# Designing a minibinder against a mycobacterial DUF222 protein

An exposed patch of aromatic and aliphatic side chains poses a problem of fit: a binder must cover the nonpolar surface without crowding it or stranding polar groups away from water. Here the patch belonged to a DUF222 domain-containing protein from Mycolicibacterium mucogenicum, and the binder was a 66-residue miniprotein with four helices.

Target sequence: MGLTDPAAVEEAYAAYEAAQARLATLDYSGLPIAALLGLLSRRETLRCTAEAVDHQILTAAQTQATAKEIGAKDWPEVLHVRHRISREEARRRVRDTDNLGPRSAITGEPLGPVWELVAAAVAEGAINAEHIAVITWFFGKLPLWAADPI

Starting binder: NDLFDLLEPFRKFMSDEAFEEVVKFFKDAGLGNIEDIESSGKSAKEIRKILEKIADAIIKELIKSR

Predicted complex (target, then binder):
Amino acid sequence: MGLTDPAAVEEAYAAYEAAQARLATLDYSGLPIAALLGLLSRRETLRCTAEAVDHQILTAAQTQATAKEIGAKDWPEVLHVRHRISREEARRRVRDTDNLGPRSAITGEPLGPVWELVAAAVAEGAINAEHIAVITWFFGKLPLWAADPI
Amino acid sequence: NDLFDLLEPFRKFMSDEAFEEVVKFFKDAGLGNIEDIESSGKSAKEIRKILEKIADAIIKELIKSR
């Protein structure tokens, strides 16, 4: 990972917000059904890839601070309060971030996510949170020795 | 513990045909249940490799269903 460039981050998010605002003003009613279904698929892919970005941001936040330093008992509470999502959804987001977010070795060397294949699929927009839940549940049922010794 | 039962939650995301292909992949690998994995005589490394292939197969079938 290179040096953080706050201006590049701000510029990218401003451009993204402007594009999203533009998409909201378009008149989709005249498009043929095949085009409409294609746009719904593109929107679903984008929704899935947004989770990958969330994992990166939350991981960075967790590396910089404890939830207690931010005034909450734990990270799910931080999200619950800030986003006004249910505690269950907040726990899901934190759990997915822990499993799918980037990691660093003690030497500073980047490591892949704990669940590399799942994280790659999310980053490509191929799977969503429902798929993540079932996949991680499935592997959680396997014996620890089968899942753990790397 | 029948591994087929552990796979059942994936059925709702894919066609019956696609789900049966995932089940067949597990059966062909000799992974009909958790006891088969534990009694296989395979090293932890070999088991991990099989599990990674299982995850890849599931993800590929989910992608096809889109």

All structures were modelled, and the effect of each change was judged from those models rather than measured. Below, residues numbered above 100 belong to the target, and lower numbers to the binder unless stated otherwise. The starting design served as the first lead.

## Round 1. F10W and F13I

In helix 1, F10 lay against target V134, I135 and F138, and F13 against E130, H131 and V134. With F10W and F13I, computed binding went down, and the model could not place the binder reliably. Tryptophan may have been too large, or isoleucine a poor substitute for a flat ring.

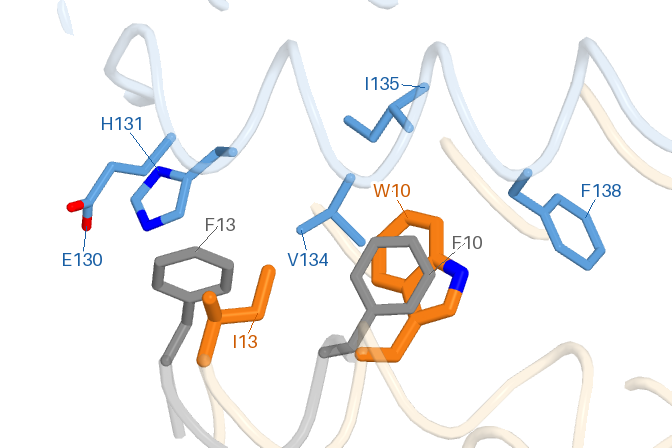
F10W and F13I near target E130, H131, V134, I135 and F138, with old side chains gray, new ones orange and target residues blue. Throughout, dashed lines are the polar contacts of just the one model drawn; some don't hold up in repeat predictions, and the text doesn't count them.

## Round 2. E38A and S39K

E38A shortened a helix 3 side chain that rested on W145, while S39K changed a neighbor with no regular target contact. The predicted effect was negative, and the binding position became uncertain. Alanine may have covered less of the tryptophan, although the added positive charge could also have mattered.

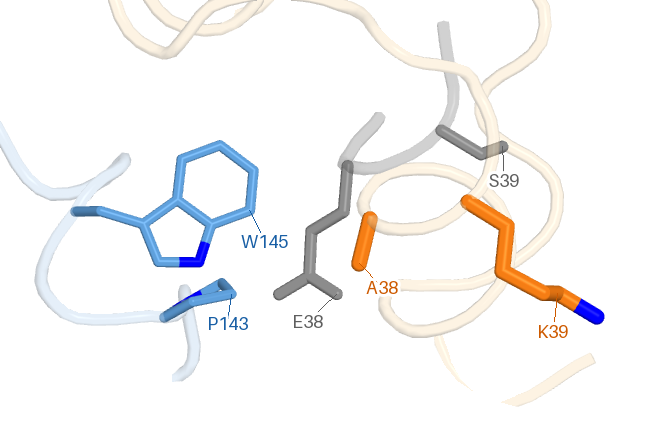
E38A and S39K near target P143 and W145.

## Round 3. L6Q and A44T

L6 in helix 1 touched W137, F138 and K141, and A44 in helix 4 grazed W145. Together, L6Q and A44T were predicted to destabilize the complex, and no dependable arrangement emerged. A polar amide plausibly suited the aromatic patch less well than leucine.

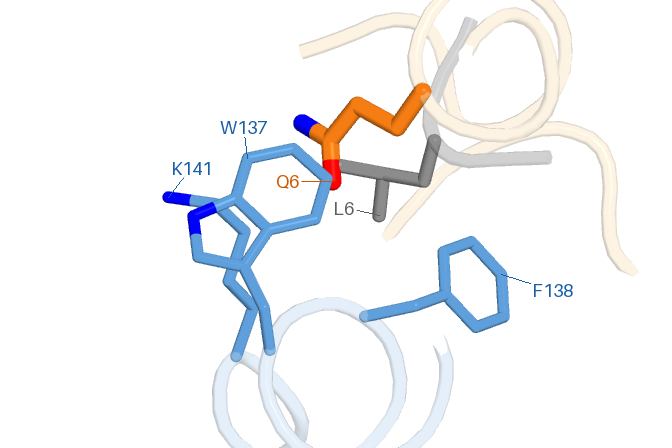
L6Q near target W137, F138 and K141.

## Round 4. G41A and L51Y

G41A altered a loop residue away from the interface, and L51Y replaced a helix 4 leucine that contacted L142 and A146. Computed binding went up, and this variant became the current lead.

Y51 lay against F138, F139, K141 and L142, while A41 still made no lasting contact. Elsewhere, R48 reached L142 and D56 reached L117, but F26, I34 and E38 lost contacts. The broad ring probably covered more nonpolar surface, though alanine may also have stiffened the loop.

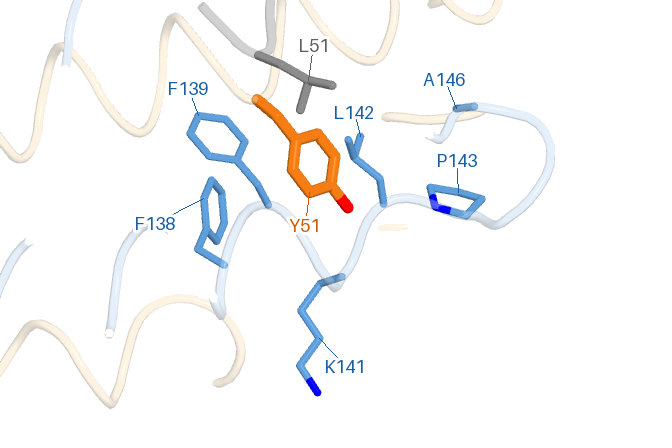
L51Y amid target F138, F139, K141, L142, P143 and A146.

## Round 5. S43T and Y51R

S43T changed a loop serine that brushed W145, and Y51R replaced the tyrosine beside F138, F139, K141 and L142. The predicted effect was positive, so both swaps entered the current lead.

R51 hydrogen-bonded to the backbone of F139 and D148 and leaned on F139 and I150, whereas T43 had no persistent partner. Arginine combines a hydrocarbon stem with a hydrogen-bonding tip, which may have suited this boundary between nonpolar side chains and exposed backbone.

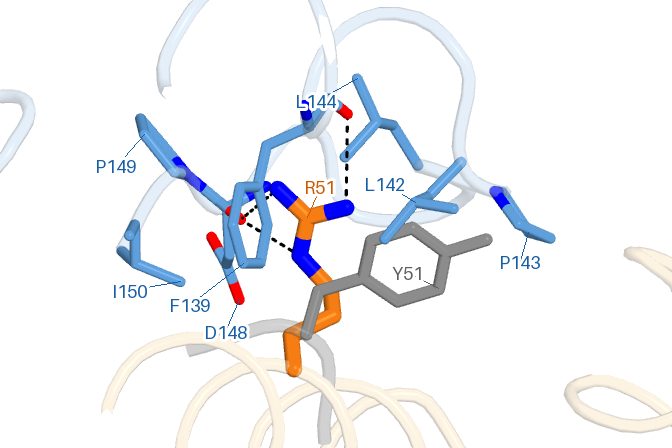
Y51R near target F139, L142, D148 and I150.

## Round 6. F10Y and I37F

F10Y added a hydroxyl to the ring against V134, I135 and F138. I37F enlarged a helix 3 residue that now touched P143. Computed binding fell sharply, leaving no trustworthy model of the complex. A buried hydroxyl or crowding at position 37 could each have been responsible.

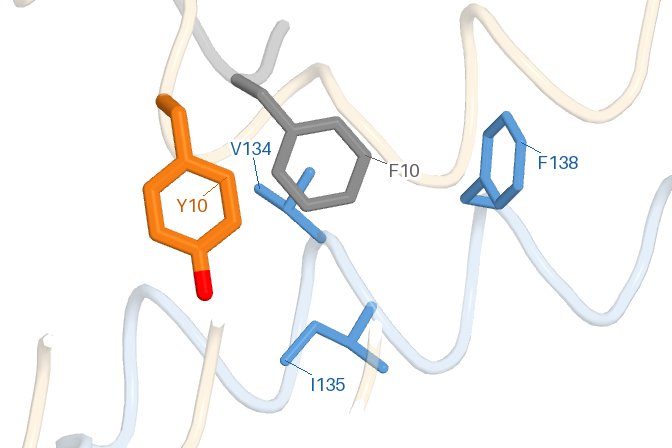
F10Y, overlaid on the earlier design's pose, with target V134, I135 and F138.

## Round 7. L7F and I59F

L7 in helix 1 rested on F138, and I59 in helix 4 lightly touched A121 and I135. L7F and I59F were predicted to destabilize the complex severely, and the binder had no well-defined position. The larger, rigid rings may not have fitted spaces occupied by aliphatic chains.

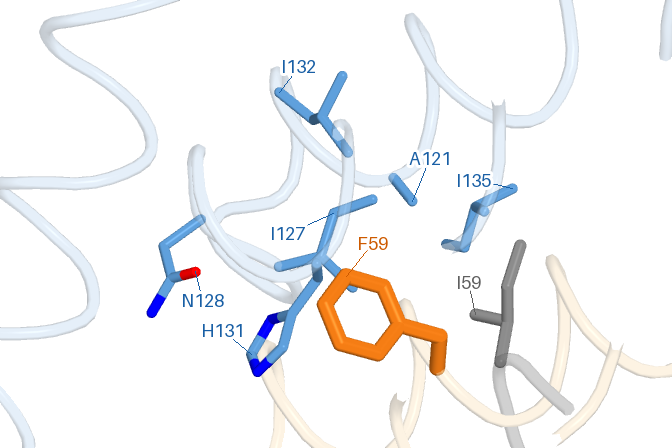
I59F, overlaid on the earlier design's pose, with target A121, I127, H131 and I135.

## Round 8. A44I and I47R

Both swaps fell in helix 4, where A44 now lacked a regular partner and I47 contacted W145. A44I with I47R was predicted to stabilize the complex, and the pair was carried into the current lead.

I44 reached P149. R47 stayed against W145 and formed a salt bridge with D148, which also paired with R51 in this design. In helix 3, I34 moved from P143 to L142, which E38 now touched too. Added nonpolar contact and charge pairing were both plausible contributors.

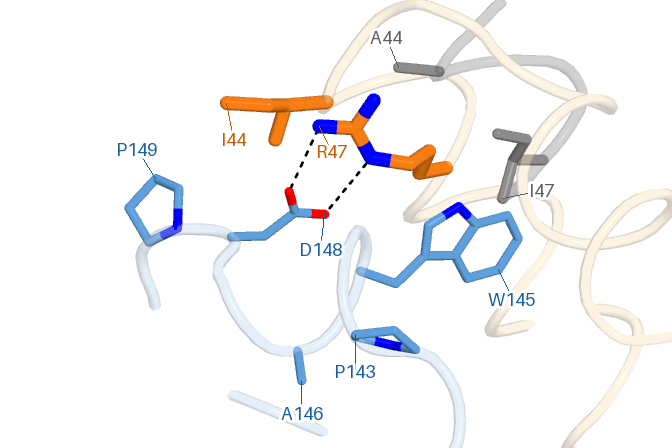
I47R and A44I near target W145, D148 and P149.

## Round 9. R51Y and L62M

R51Y removed the arginine that contacted F139 and W145 and paired with D148. L62M changed a helix 4 leucine beside H131. Computed binding went down steeply.

The binder shifted, and Y51 met L142 and W145 without a salt bridge, while M62 remained on H131. Losing the charge pair may have contributed, as may methionine's greater flexibility.

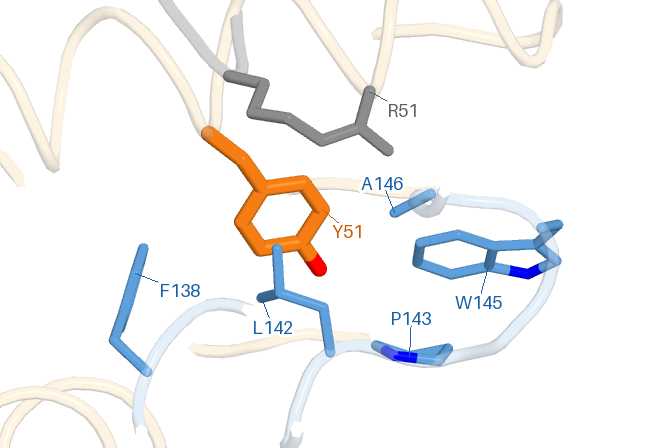
R51Y, with the old binder overlaid on the new pose, near target F138, L142 and W145.

## Round 10. E38K and E46G

In the current lead, E38 lay along L142, P143, L144 and W145, with hydrogen bonds to the L144 backbone and from its own backbone to W145. E46 in helix 4 had no stable target contact. The predicted effect of E38K and E46G was strongly negative.

The binder moved, K38 only skimmed W145, D148 and I150, and R47 left W145. Lysine probably could not reproduce glutamate's hydrogen bonding, and glycine may have weakened helix 4.

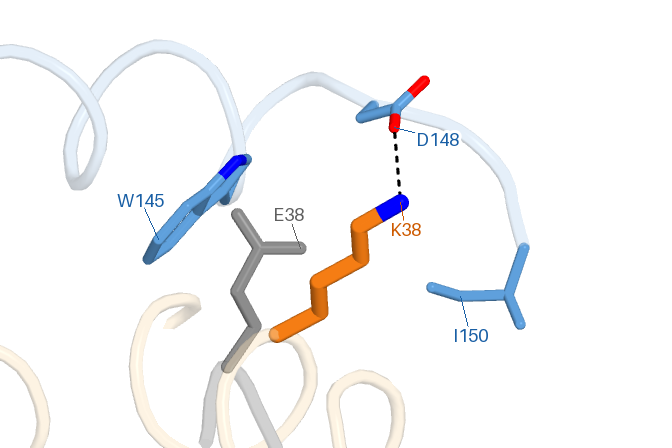
E38K, with the old binder overlaid on the new pose, near target W145, D148 and I150.

## Round 11. A29S and R47I

A29S changed a helix 2 residue outside the interface, and R47I restored isoleucine where arginine had engaged W145 and D148. Computed binding went down.

Neither new residue held a target contact, and I37 lost W145. The result supported a role for arginine's reach and charge at position 47, though A29S prevented a clean test.

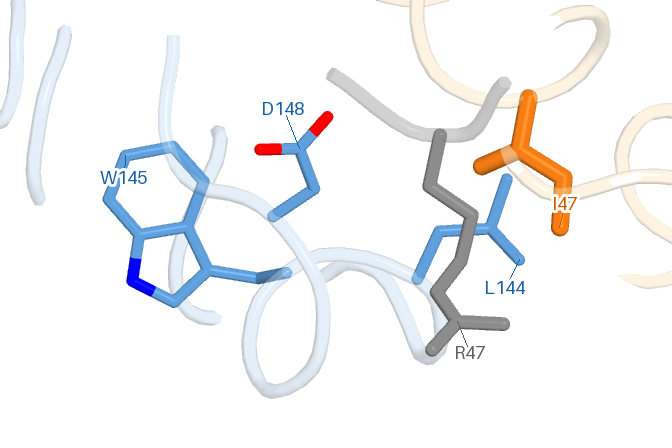
R47I near target L144, W145 and D148.

## Round 12. E38K and R51Y

E38K and R51Y together replaced the glutamate lying along L142 to W145 and one of the arginines paired with D148. They were predicted to destabilize the complex greatly.

In the shifted model, K38 had no consistent partner, Y51 touched L142 and W145, and I34 and I37 both lost L142. As in round 10, lysine at 38 accompanied a displaced binder, suggesting that glutamate helped anchor helix 3.

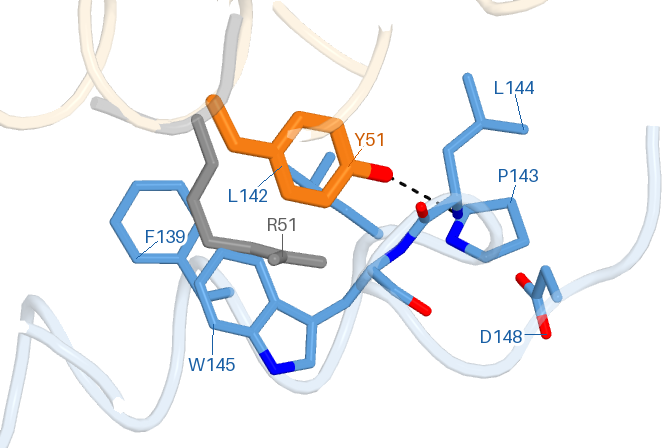
R51Y near target F139, L142, W145 and D148.

## Round 13. L31I and I34V

L31I changed a loop residue with no regular target contact, and I34V trimmed the helix 3 side chain on L142. Despite their conservative chemistry, these swaps had a large negative predicted effect.

V34 touched P143 instead, I31 stayed off the target, and F26 lost F138. These changes did not readily explain so large a drop, and disturbed packing within the binder was another possibility.

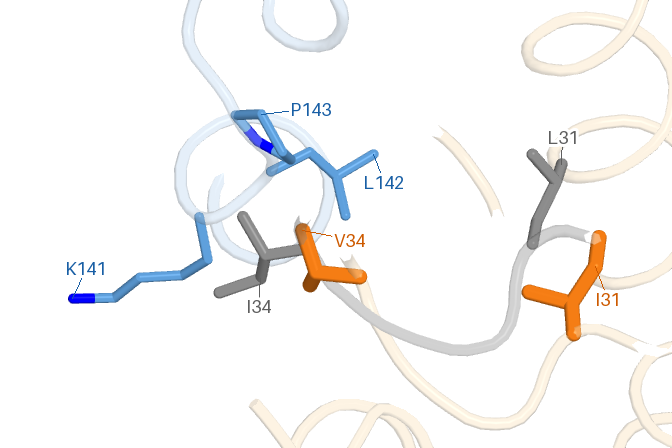
I34V and L31I near target K141, L142 and P143.

## Round 14. F13Y and R51Y

F13Y added a hydroxyl to the ring beside E130, H131 and V134, while R51Y replaced the arginine on F139, W145 and D148. Computed binding was essentially unchanged, and the current lead was retained.

Y13 kept its neighbors and gained a hydrogen bond to E130, while Y51 rested on F139 and L142. The new bond may have offset the lost salt bridge, or both swaps may have been nearly neutral. Either way, R51Y alone seemed unlikely to explain rounds 9 and 12.

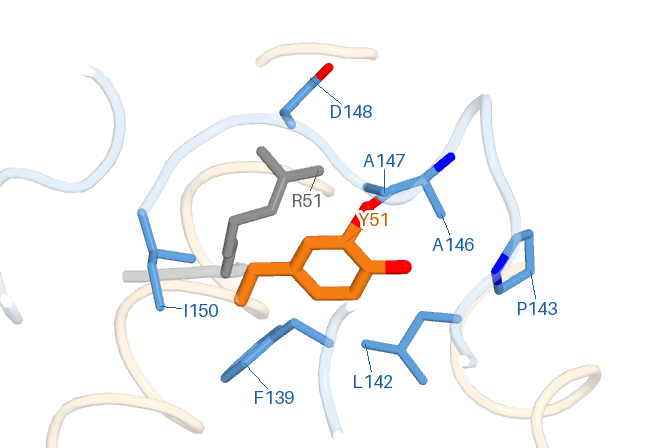
R51Y near target F139, L142, D148 and I150.

## Round 15. A18H and L62M

A18H altered a helix 2 residue clear of the target, and L62M again replaced the leucine on H131. Computed binding dropped substantially.

H18 made no steady contact, and M62 touched both I127 and H131, while P9, F26 and I37 lost contacts. Methionine's added contact left the drop unexplained, but its presence here and in round 9 cast suspicion on it.

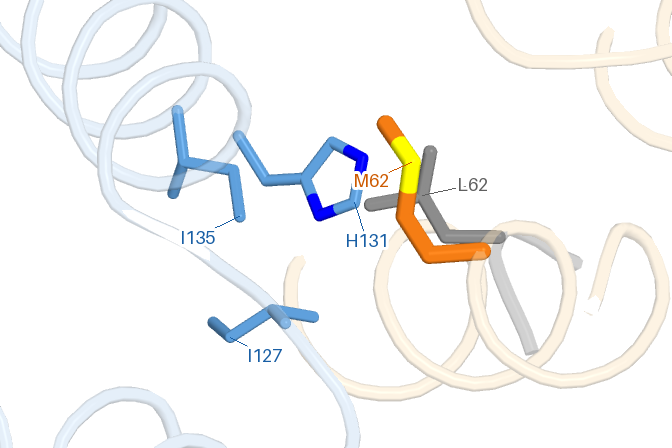
L62M near target I127, H131 and I135.

## Round 16. F10Y and R48F

F10Y again modified the ring against V134, I135 and F138. R48F replaced a helix 4 arginine that hydrogen-bonded to the P149 backbone. The predicted effect was strongly negative, and the model could not settle on a placement. The echo of round 6 suggested that position 10 had little room for a hydroxyl, although removing R48 may also have been costly.

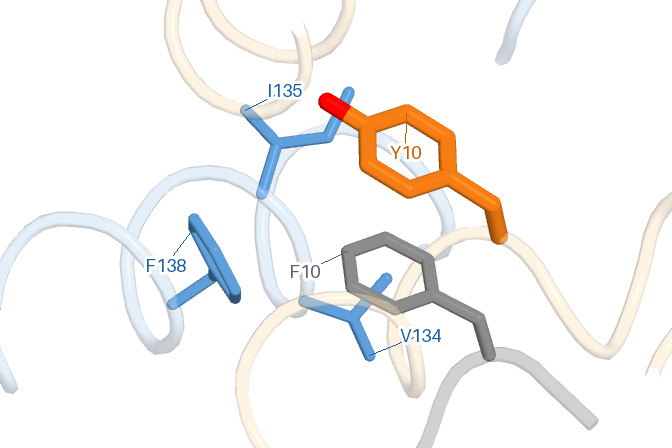
F10Y, overlaid on the earlier design's pose, with target V134, I135 and F138.

## The final design

The best design came from round 8 and differed from the start by G41A, S43T, A44I, I47R and L51R. Its computed binding was far better than the starting design's, and its interface was predicted with confidence.

Final binder: NDLFDLLEPFRKFMSDEAFEEVVKFFKDAGLGNIEDIESSAKTIKERRKIREKIADAIIKELIKSR

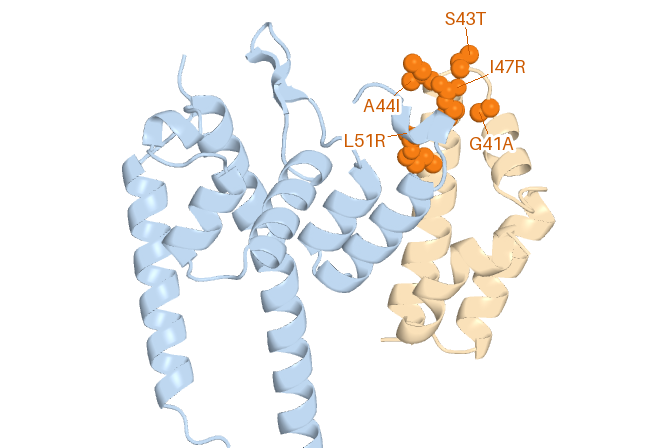
The final complex, with the target pale blue, the binder pale orange and side chains that differ from the start as orange spheres.

## What this target wants

The predictions favored a nonpolar core with polar anchors at its edge. Binder L6, L7, P9, F10, F13 and F26 covered the target helix from E130 to K141. I54 and A55 met F139, while I59, L62 and I63 extended the interface over A121, H131 and A126. Phenylalanine was preferred at 10, whereas position 13, beside E130, appeared to accept tyrosine.

Around target residues 142 to 149, the models favored isoleucine at 34, 37 and 44, glutamate at 38 for backbone hydrogen bonding, and arginine at 48. Arginines at 47 and 51 could lie on aromatic rings while pairing with D148, though tyrosine at 51 was tolerated alongside Y13.

The predictions argued most consistently against larger rings at 10, lysine at 38 and methionine at 62, and more tentatively against glutamine at 6, valine at 34 or phenylalanine at 7, 37, 48 and 59. Because every swap was tested with a partner, these preferences remained inferences.